Interviewer: The target is the bacterial toxin RelE2: MPLWKPAAIADRKRITQYIAKDNPRAAIEMGDMLMQKAEQLDQHPTLGRVGRVKGTRELVVHPNYILIYRIVAKVPEVLRVKHAAQKWP

The starting binder is a nanobody, numbered sequentially along its chain: QLQLVETGGGLVKPGGSLRLSCVVSGFNLSILSMAWVRQAPGKELEWVSSILADAGLAYYEDSVKGRFTISTDNAKNTLYLQMSSLKPEDTAVYYCARSFYSRLRSGYWGQGTQVTVSS

Predicted complex (target, then binder):
């Protein structure tokens, strides 16, 4: 399992709590999908595209959600989870 | 090393209650989606309940909804299943597992604990 930085953990919590207001089952399923996709990075660190921010990569988890990550000493680190419509950096 | 150890099973009369425990070691329970699954003799594995601990969210298979409660104690890295109003149909080996869309992943479940509901 890749390293989840504190901001990425907070992003996942906020996203799942937001979904849960309308659909608790969908919130749990989204949380599982985020973790499942992040785990693929252990075997395939370059699975995500080169990111908007230098030194980062982006993995599409769901049409609406993207993992922002980097690779440090061959270990993937999840930095943020963003909604696809969300403006960033 | 990742380990999941279930306890708390036993023999109970219909209408009775049990609390199952799953002690998790080798990873932090608070950031994982966890599940309880069960297998009755000669039957396929059946998903029972899932929890996303960091969001405090839980859901249940229809047949146990209102009778079973999934929970965690993050300080003890322990997953629970509180079962009440037990029926003979709940007789099974119960496993705790790491959840993926209410599906089991190979290598991420415990040895199981037997629950028998019988007069």
């Amino acid at each position: 399992m890749p390293l989840w930085k504190p901001a990425a953990i907070a992003d996942r919590k906020r996203i799942t709590q937001y979904i849960a207001k309308d659909n608790p089952r969908a919130a749990i399923e989204m949380g599982d999908m985020l973790m499942q996709k992040a785990e693929q990075l252990d075997q395939h660190p370059t699975l995500g595209r080169v990111g908007r921010v230098k030194g980062t990569r982006e993995l599409v988890v769901h049409p609406n959600y993207i993992l922002i990550y980097r690779i440090v000493a061959k270990v993937p680190e999840v930095l943020r989870v963003k909604h696809a419509a969300q403006k960033w950096p | 090393q990742l380990q999941l150890v279930e306890t708390g099973g036993g023999l109970v009369k219909p209408g009775g209650s049990l609390r199952l425990s799953c002690v998790v070691s080798g990873f932090n329970l608070s950031i994982l989606s966890m599940a309880w699954v069960r297998q009755a003799p000669g039957k396929e594995l059946e998903w029972v309940s899932s929890i996303l601990a960091d969001a405090g969210l839980a859901y249940y298979e229809d047949s146990v909804k209102g009778r079973f409660t999934i929970s965690t104690d993050n300080a003890k890295n322990t997953l629970y299943l509180q079962m009440s109003s037990l029926k003979p149909e709940d007789t099974a080996v119960y496993y705790c597992a790491r959840s993926f869309y209410s599906r089991l992943r190979s290598g991420y479940w415990g040895q199981g604990t037997q629950v028998t509901v019988s007069s």

Where does it sit?

Designer: Against a helical surface, where the target's nonpolar Ala20 and Ile28 lie among charged Arg12, Arg25, Asp32 and Glu39. All structures and binding effects here are computed, not measured, and may be mistaken. Each round is compared with the reference, the best design so far.

Interviewer: What does I31E do in CDR1? The isoleucine's backbone hydrogen-bonds to target Arg12.

Designer: It is expected to hurt. No reliable binding arrangement emerges, so contacts cannot explain why.

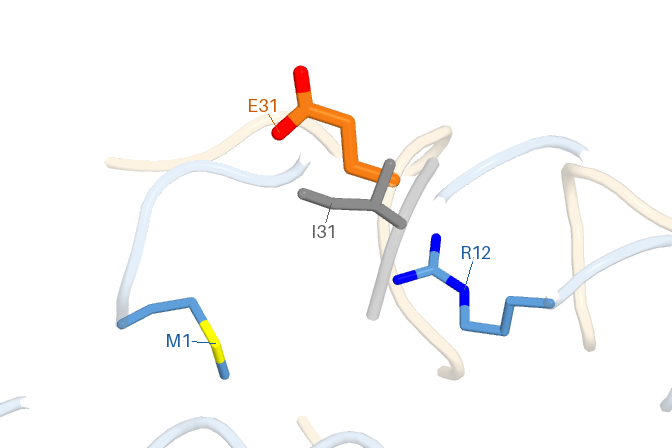
I31E beside target Met1 and Arg12, with the old side chain gray, the new one orange and target residues blue. Dashes in these pictures mark polar contacts in a single prediction; only those that persist from model to model count as bonds in the text.

Interviewer: And A58L in CDR2, where alanine grazes target Ile28?

Designer: Predicted binding holds level, so the reference stays. Leucine finds no lasting target contact, though binder Glu61 gains a salt bridge to target Arg25.

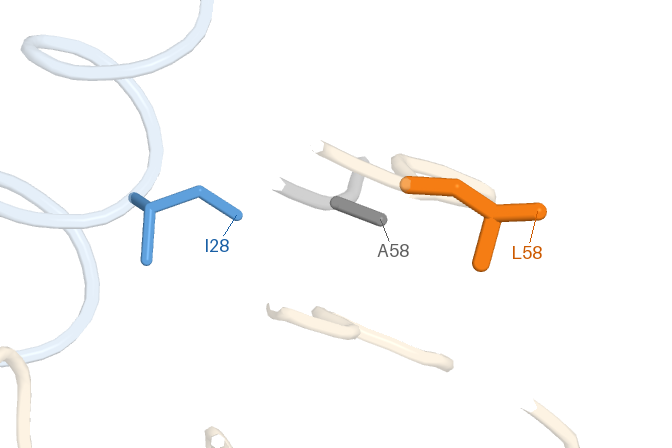
A58L near target Ile28.

Interviewer: What about S33R with R105H? Binder Ser33 hydrogen-bonds to target Asp32, and CDR3's Arg105 pairs with target Glu39.

Designer: Together they are expected to hurt. The complex becomes uncertain. Crowding or a lost charge pair could contribute, but neither change is isolated.

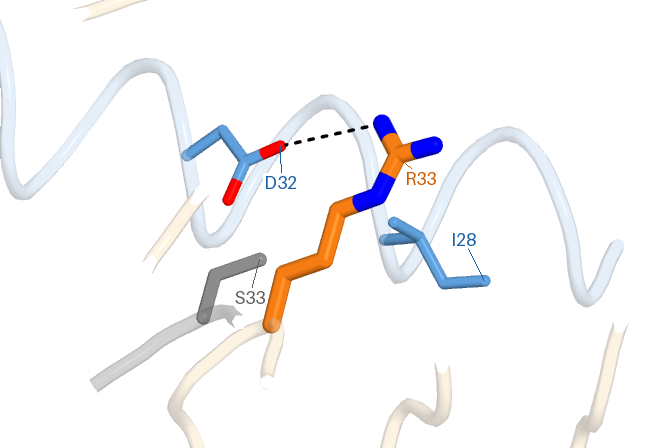
S33R near target Ile28 and Asp32.

Interviewer: L57I alters a CDR2 leucine resting against target Thr16, Ala20 and Ile28. How does it fare?

Designer: It is expected to help, and becomes the reference. Isoleucine keeps those partners and adds target Gln17, Pro24 and Ala27, while binder Leu52 reaches target Gly31. Branching nearer the backbone probably fits this patch more snugly.

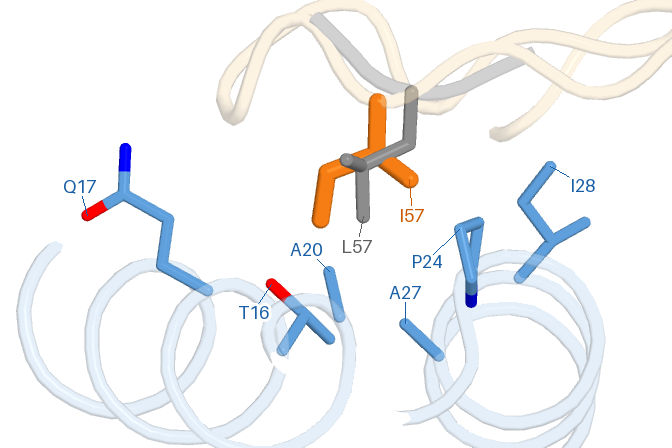
L57I among target Thr16, Gln17, Ala20, Pro24, Ala27 and Ile28.

Interviewer: And A58I? That alanine now brushes target Pro24 and Ile28.

Designer: The change is expected to help and is carried forward. Isoleucine only brushes the same residues, so the benefit may be indirect. Binder Tyr101 gains contact with target Met33 and binder Ser102 hydrogen-bonds to target Glu29, although binder Leu52 leaves target Ile28 and Gly31.

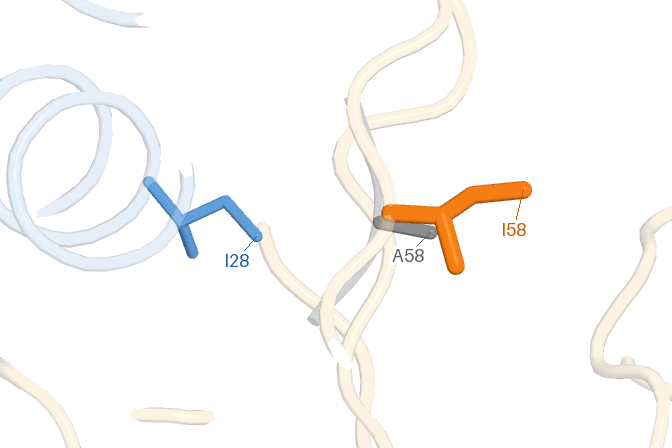
A58I beside target Ile28.

Interviewer: A55D replaces a CDR2 alanine that touches target Lys13 and hydrogen-bonds through its backbone to Gln17. What follows?

Designer: It is expected to hurt badly. Aspartate keeps both contacts, adding a salt bridge to target Arg12 and a hydrogen bond to Thr16, but the recent CDR3 contacts with target Met33 and Glu29 vanish. Stripping water from the charge may cost more than the new bonds repay.

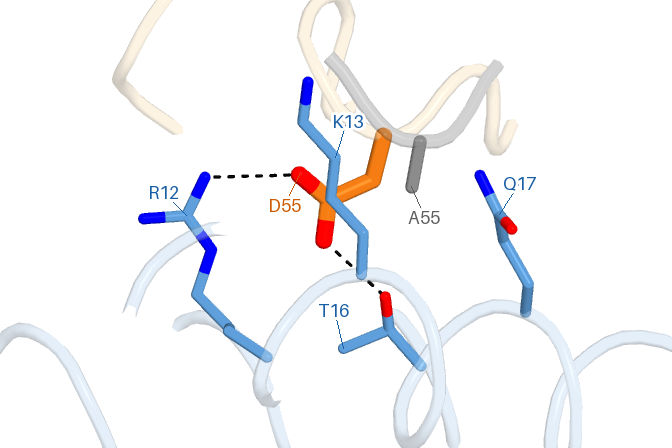
A55D with target Arg12, Lys13, Thr16 and Gln17.

Interviewer: What if I57L restores leucine, where isoleucine spans the target patch from Thr16 to Ile28?

Designer: That is expected to hurt considerably. Leucine misses target Gln17 and Pro24, suggesting that shape matters even at equal size.

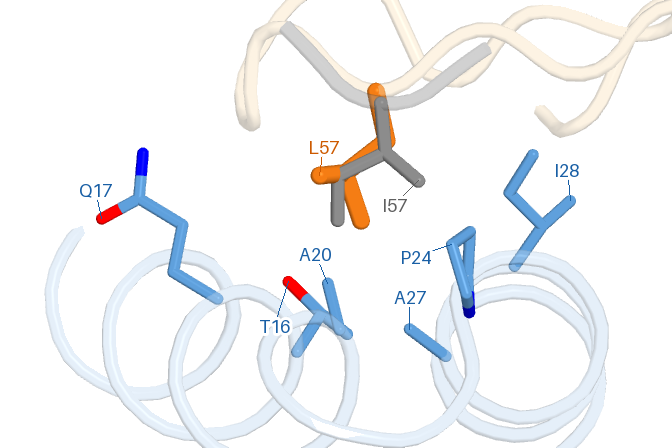
I57L against the target patch including Gln17 and Pro24.

Interviewer: Take L32Y with S50G. CDR1's Leu32 touches target Met35, and CDR2's Ser50 meets target Ile28.

Designer: The pair is expected to help, giving a new reference. Tyrosine lies against target Met1 and Met35 and hydrogen-bonds to Glu39, while glycine only skims Ile28. Binder Ser33 now nestles against target Ile28 and bonds to the backbones of Ile28 and Asp32, replacing its earlier Asp32 bond. The bond to target Glu29 goes. A ring with a polar tip plausibly suits methionines beside a glutamate, but the credit cannot be divided.

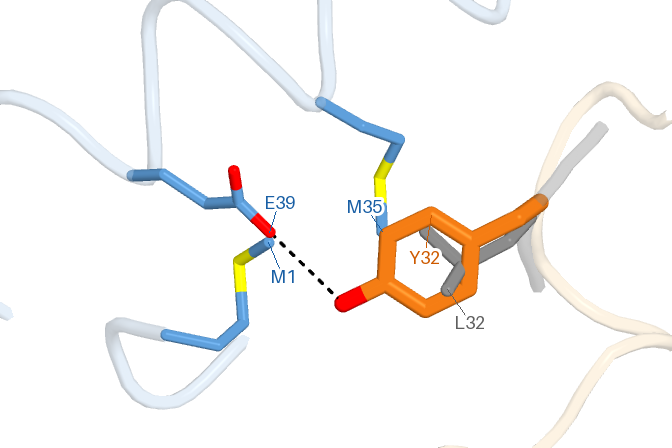
L32Y with target Met1, Met35 and Glu39.

Interviewer: And Y59M with Y101M? Binder Tyr59 covers target Pro24 and Arg25. Binder Tyr101 touches target Met33 and Gln36, its backbone bonding to Asp32.

Designer: These are expected to hurt severely. Binder Met59 keeps its partners and adds target Ile28, but binder Met101 shifts to target Arg25, and binder Ser33 loses its bonds to the target backbone. The rings may brace the wider interface.

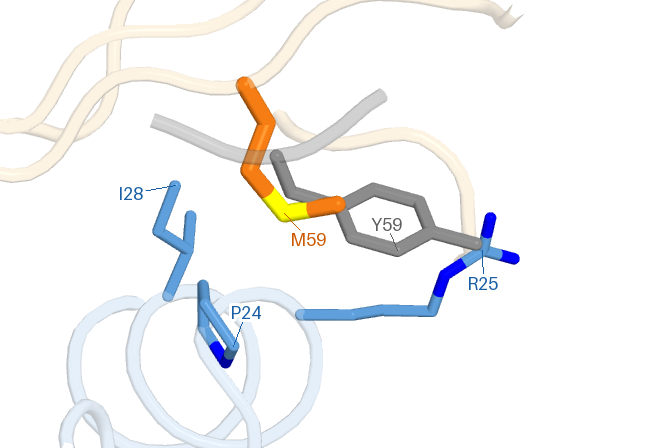
Y59M near target Pro24, Arg25 and Ile28.

Interviewer: What of S33T, given serine's bonds to the target backbone at Ile28 and Asp32?

Designer: Threonine is expected to hurt. It holds target Asp32 but loses Ile28, and contacts shift elsewhere, with binder Trp47 leaving target Arg25. Its extra methyl may crowd a close approach.

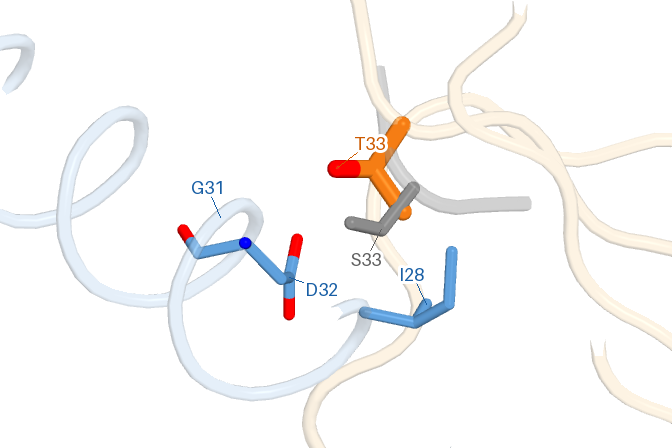
S33T beside target Ile28, Gly31 and Asp32.

Interviewer: S33K replaces that same serine, alongside S102D, where CDR3's serine grazes target Gln36. The result?

Designer: This round is expected to hurt greatly, and yields no dependable placement. Lysine could be too long despite the nearby acid, though the added aspartate may share responsibility.

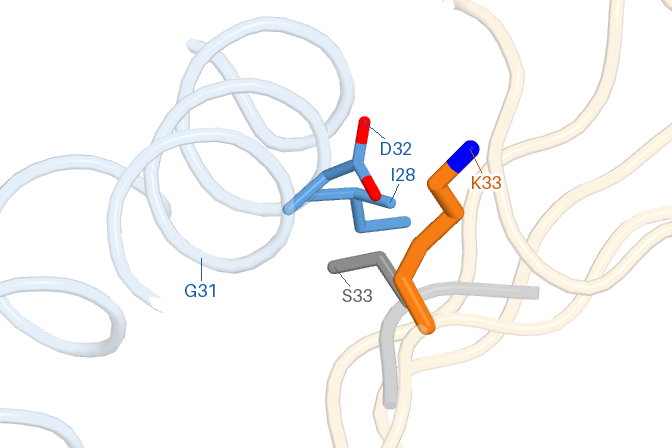
S33K near target Ile28, Gly31 and Asp32.

Interviewer: How about I57T, at the isoleucine covering target Ala20 and its neighbours?

Designer: It is expected to hurt sharply. Only its contact with target Ile28 survives. Threonine branches similarly, but is probably too short and polar.

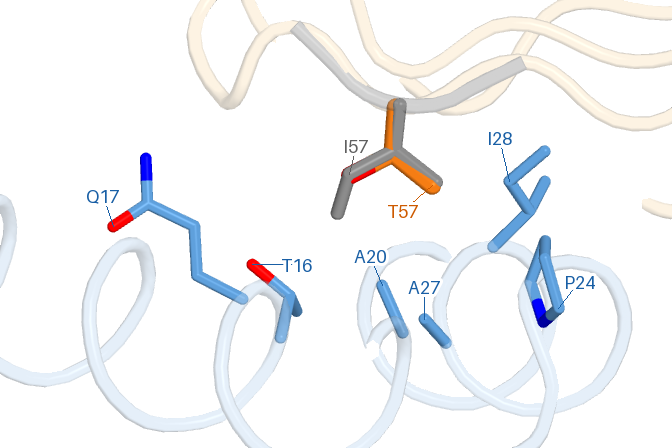
I57T against the target patch including Ala20 and Ile28.

Interviewer: And S33G with A55L? The serine holds target Ile28 and Asp32, and the alanine's backbone bonds to target Gln17.

Designer: In combination, they are expected to hurt. Glycine makes just a backbone bond to target Asp32, while leucine trades target Gln17 for Lys13 and Thr16. Binder Leu52, Ile57 and Phe100 each lose some contact, so either change might loosen the fit.

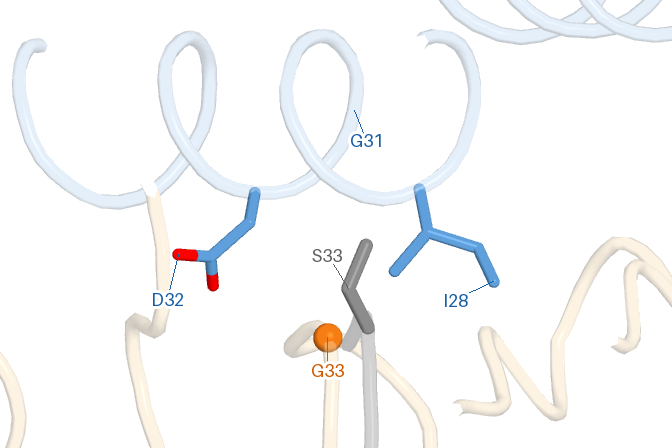
S33G beside target Ile28, Gly31 and Asp32.

Interviewer: What happens with I57N, on isoleucine's target patch from Thr16 to Ile28?

Designer: Asparagine is expected to hurt a great deal. It touches target Lys13 and hydrogen-bonds to Thr16, abandoning the rest, and binder Glu61 loses its salt bridge to target Arg25. A polar bond apparently cannot replace broad nonpolar contact.

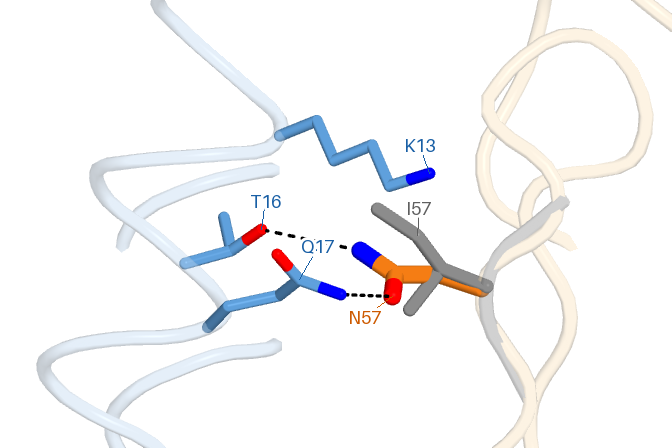
I57N near target Lys13, Thr16 and Gln17, with the old binder laid onto the new pose.

Interviewer: Consider I51M with S106G. CDR2's Ile51 skims target Ile28, and CDR3's Ser106 has no regular partner.

Designer: Little difference is expected, and neither is kept. Both positions remain peripheral, which may explain the tolerance, although binder Glu61 and Phe100 lose contacts.

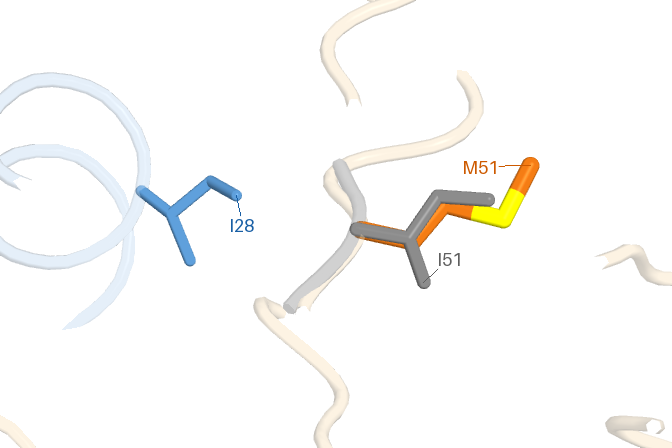
I51M near target Ile28.

Interviewer: And I57Y with S102T? Isoleucine covers the patch around target Ala20, while serine brushes target Gln36.

Designer: They are expected to hurt heavily. The binder's placement is unclear. Tyrosine may be too bulky here, but its effect is not separated from threonine's.

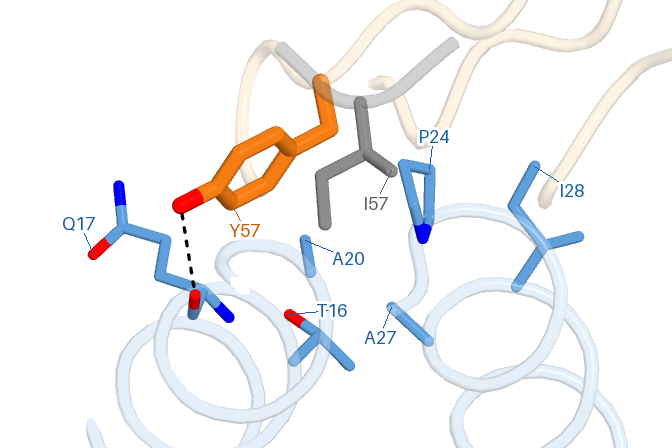
I57Y against the target patch including Thr16, Ala20 and Ile28.

Interviewer: What about S33A with F100Y? The serine and CDR3's phenylalanine both contact target Ile28 and Asp32.

Designer: The pair is expected neither to help nor to hurt, so the reference stands. Alanine touches target Asp32, and tyrosine has no persistent partner. Gains elsewhere may compensate: binder Leu52 meets target Ile28 and Gly31, and binder Ser99 adds a hydrogen bond to target Asp32.

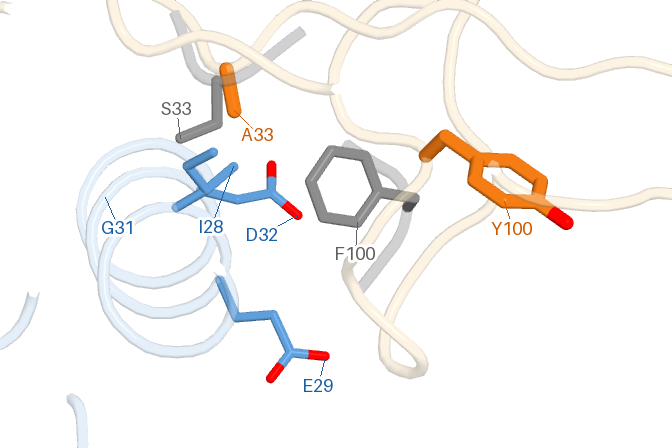
S33A and F100Y with target Ile28, Glu29, Gly31 and Asp32.

Interviewer: Which design ranks highest overall?

Designer: The one carrying L32Y, S50G, L57I and A58I, predicted to bind far better than the start, with a confidently modelled interface: QLQLVETGGGLVKPGGSLRLSCVVSGFNLSIYSMAWVRQAPGKELEWVSGILADAGIIYYEDSVKGRFTISTDNAKNTLYLQMSSLKPEDTAVYYCARSFYSRLRSGYWGQGTQVTVSS

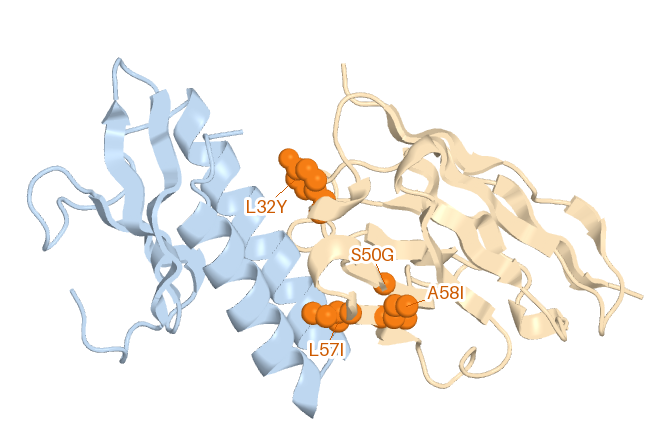
The final complex, target pale blue and binder pale orange, with side chains that differ from the start as orange spheres.

Interviewer: What does this target want from a binder?

Designer: The predictions favor isoleucine at binder position 57, fitted to the patch around target Ala20 and Ile28. They favor a small residue at binder position 33, with serine reaching the target backbone. The binder's Tyr32 and Gly50 are favored as a pair, as is keeping Tyr59 and Tyr101, while Ile58 seems to contribute indirectly.

Around these, the binder's Asp54, Glu61 and Arg98 pair with target Arg12, Arg25 and Glu39 respectively, and the CDR3 backbone hydrogen-bonds to target Asp32. On the binder, the predictions argue against leucine or polar residues at 57, larger side chains at 33, glutamate at 31 and aspartate at 55, even though that aspartate adds a salt bridge.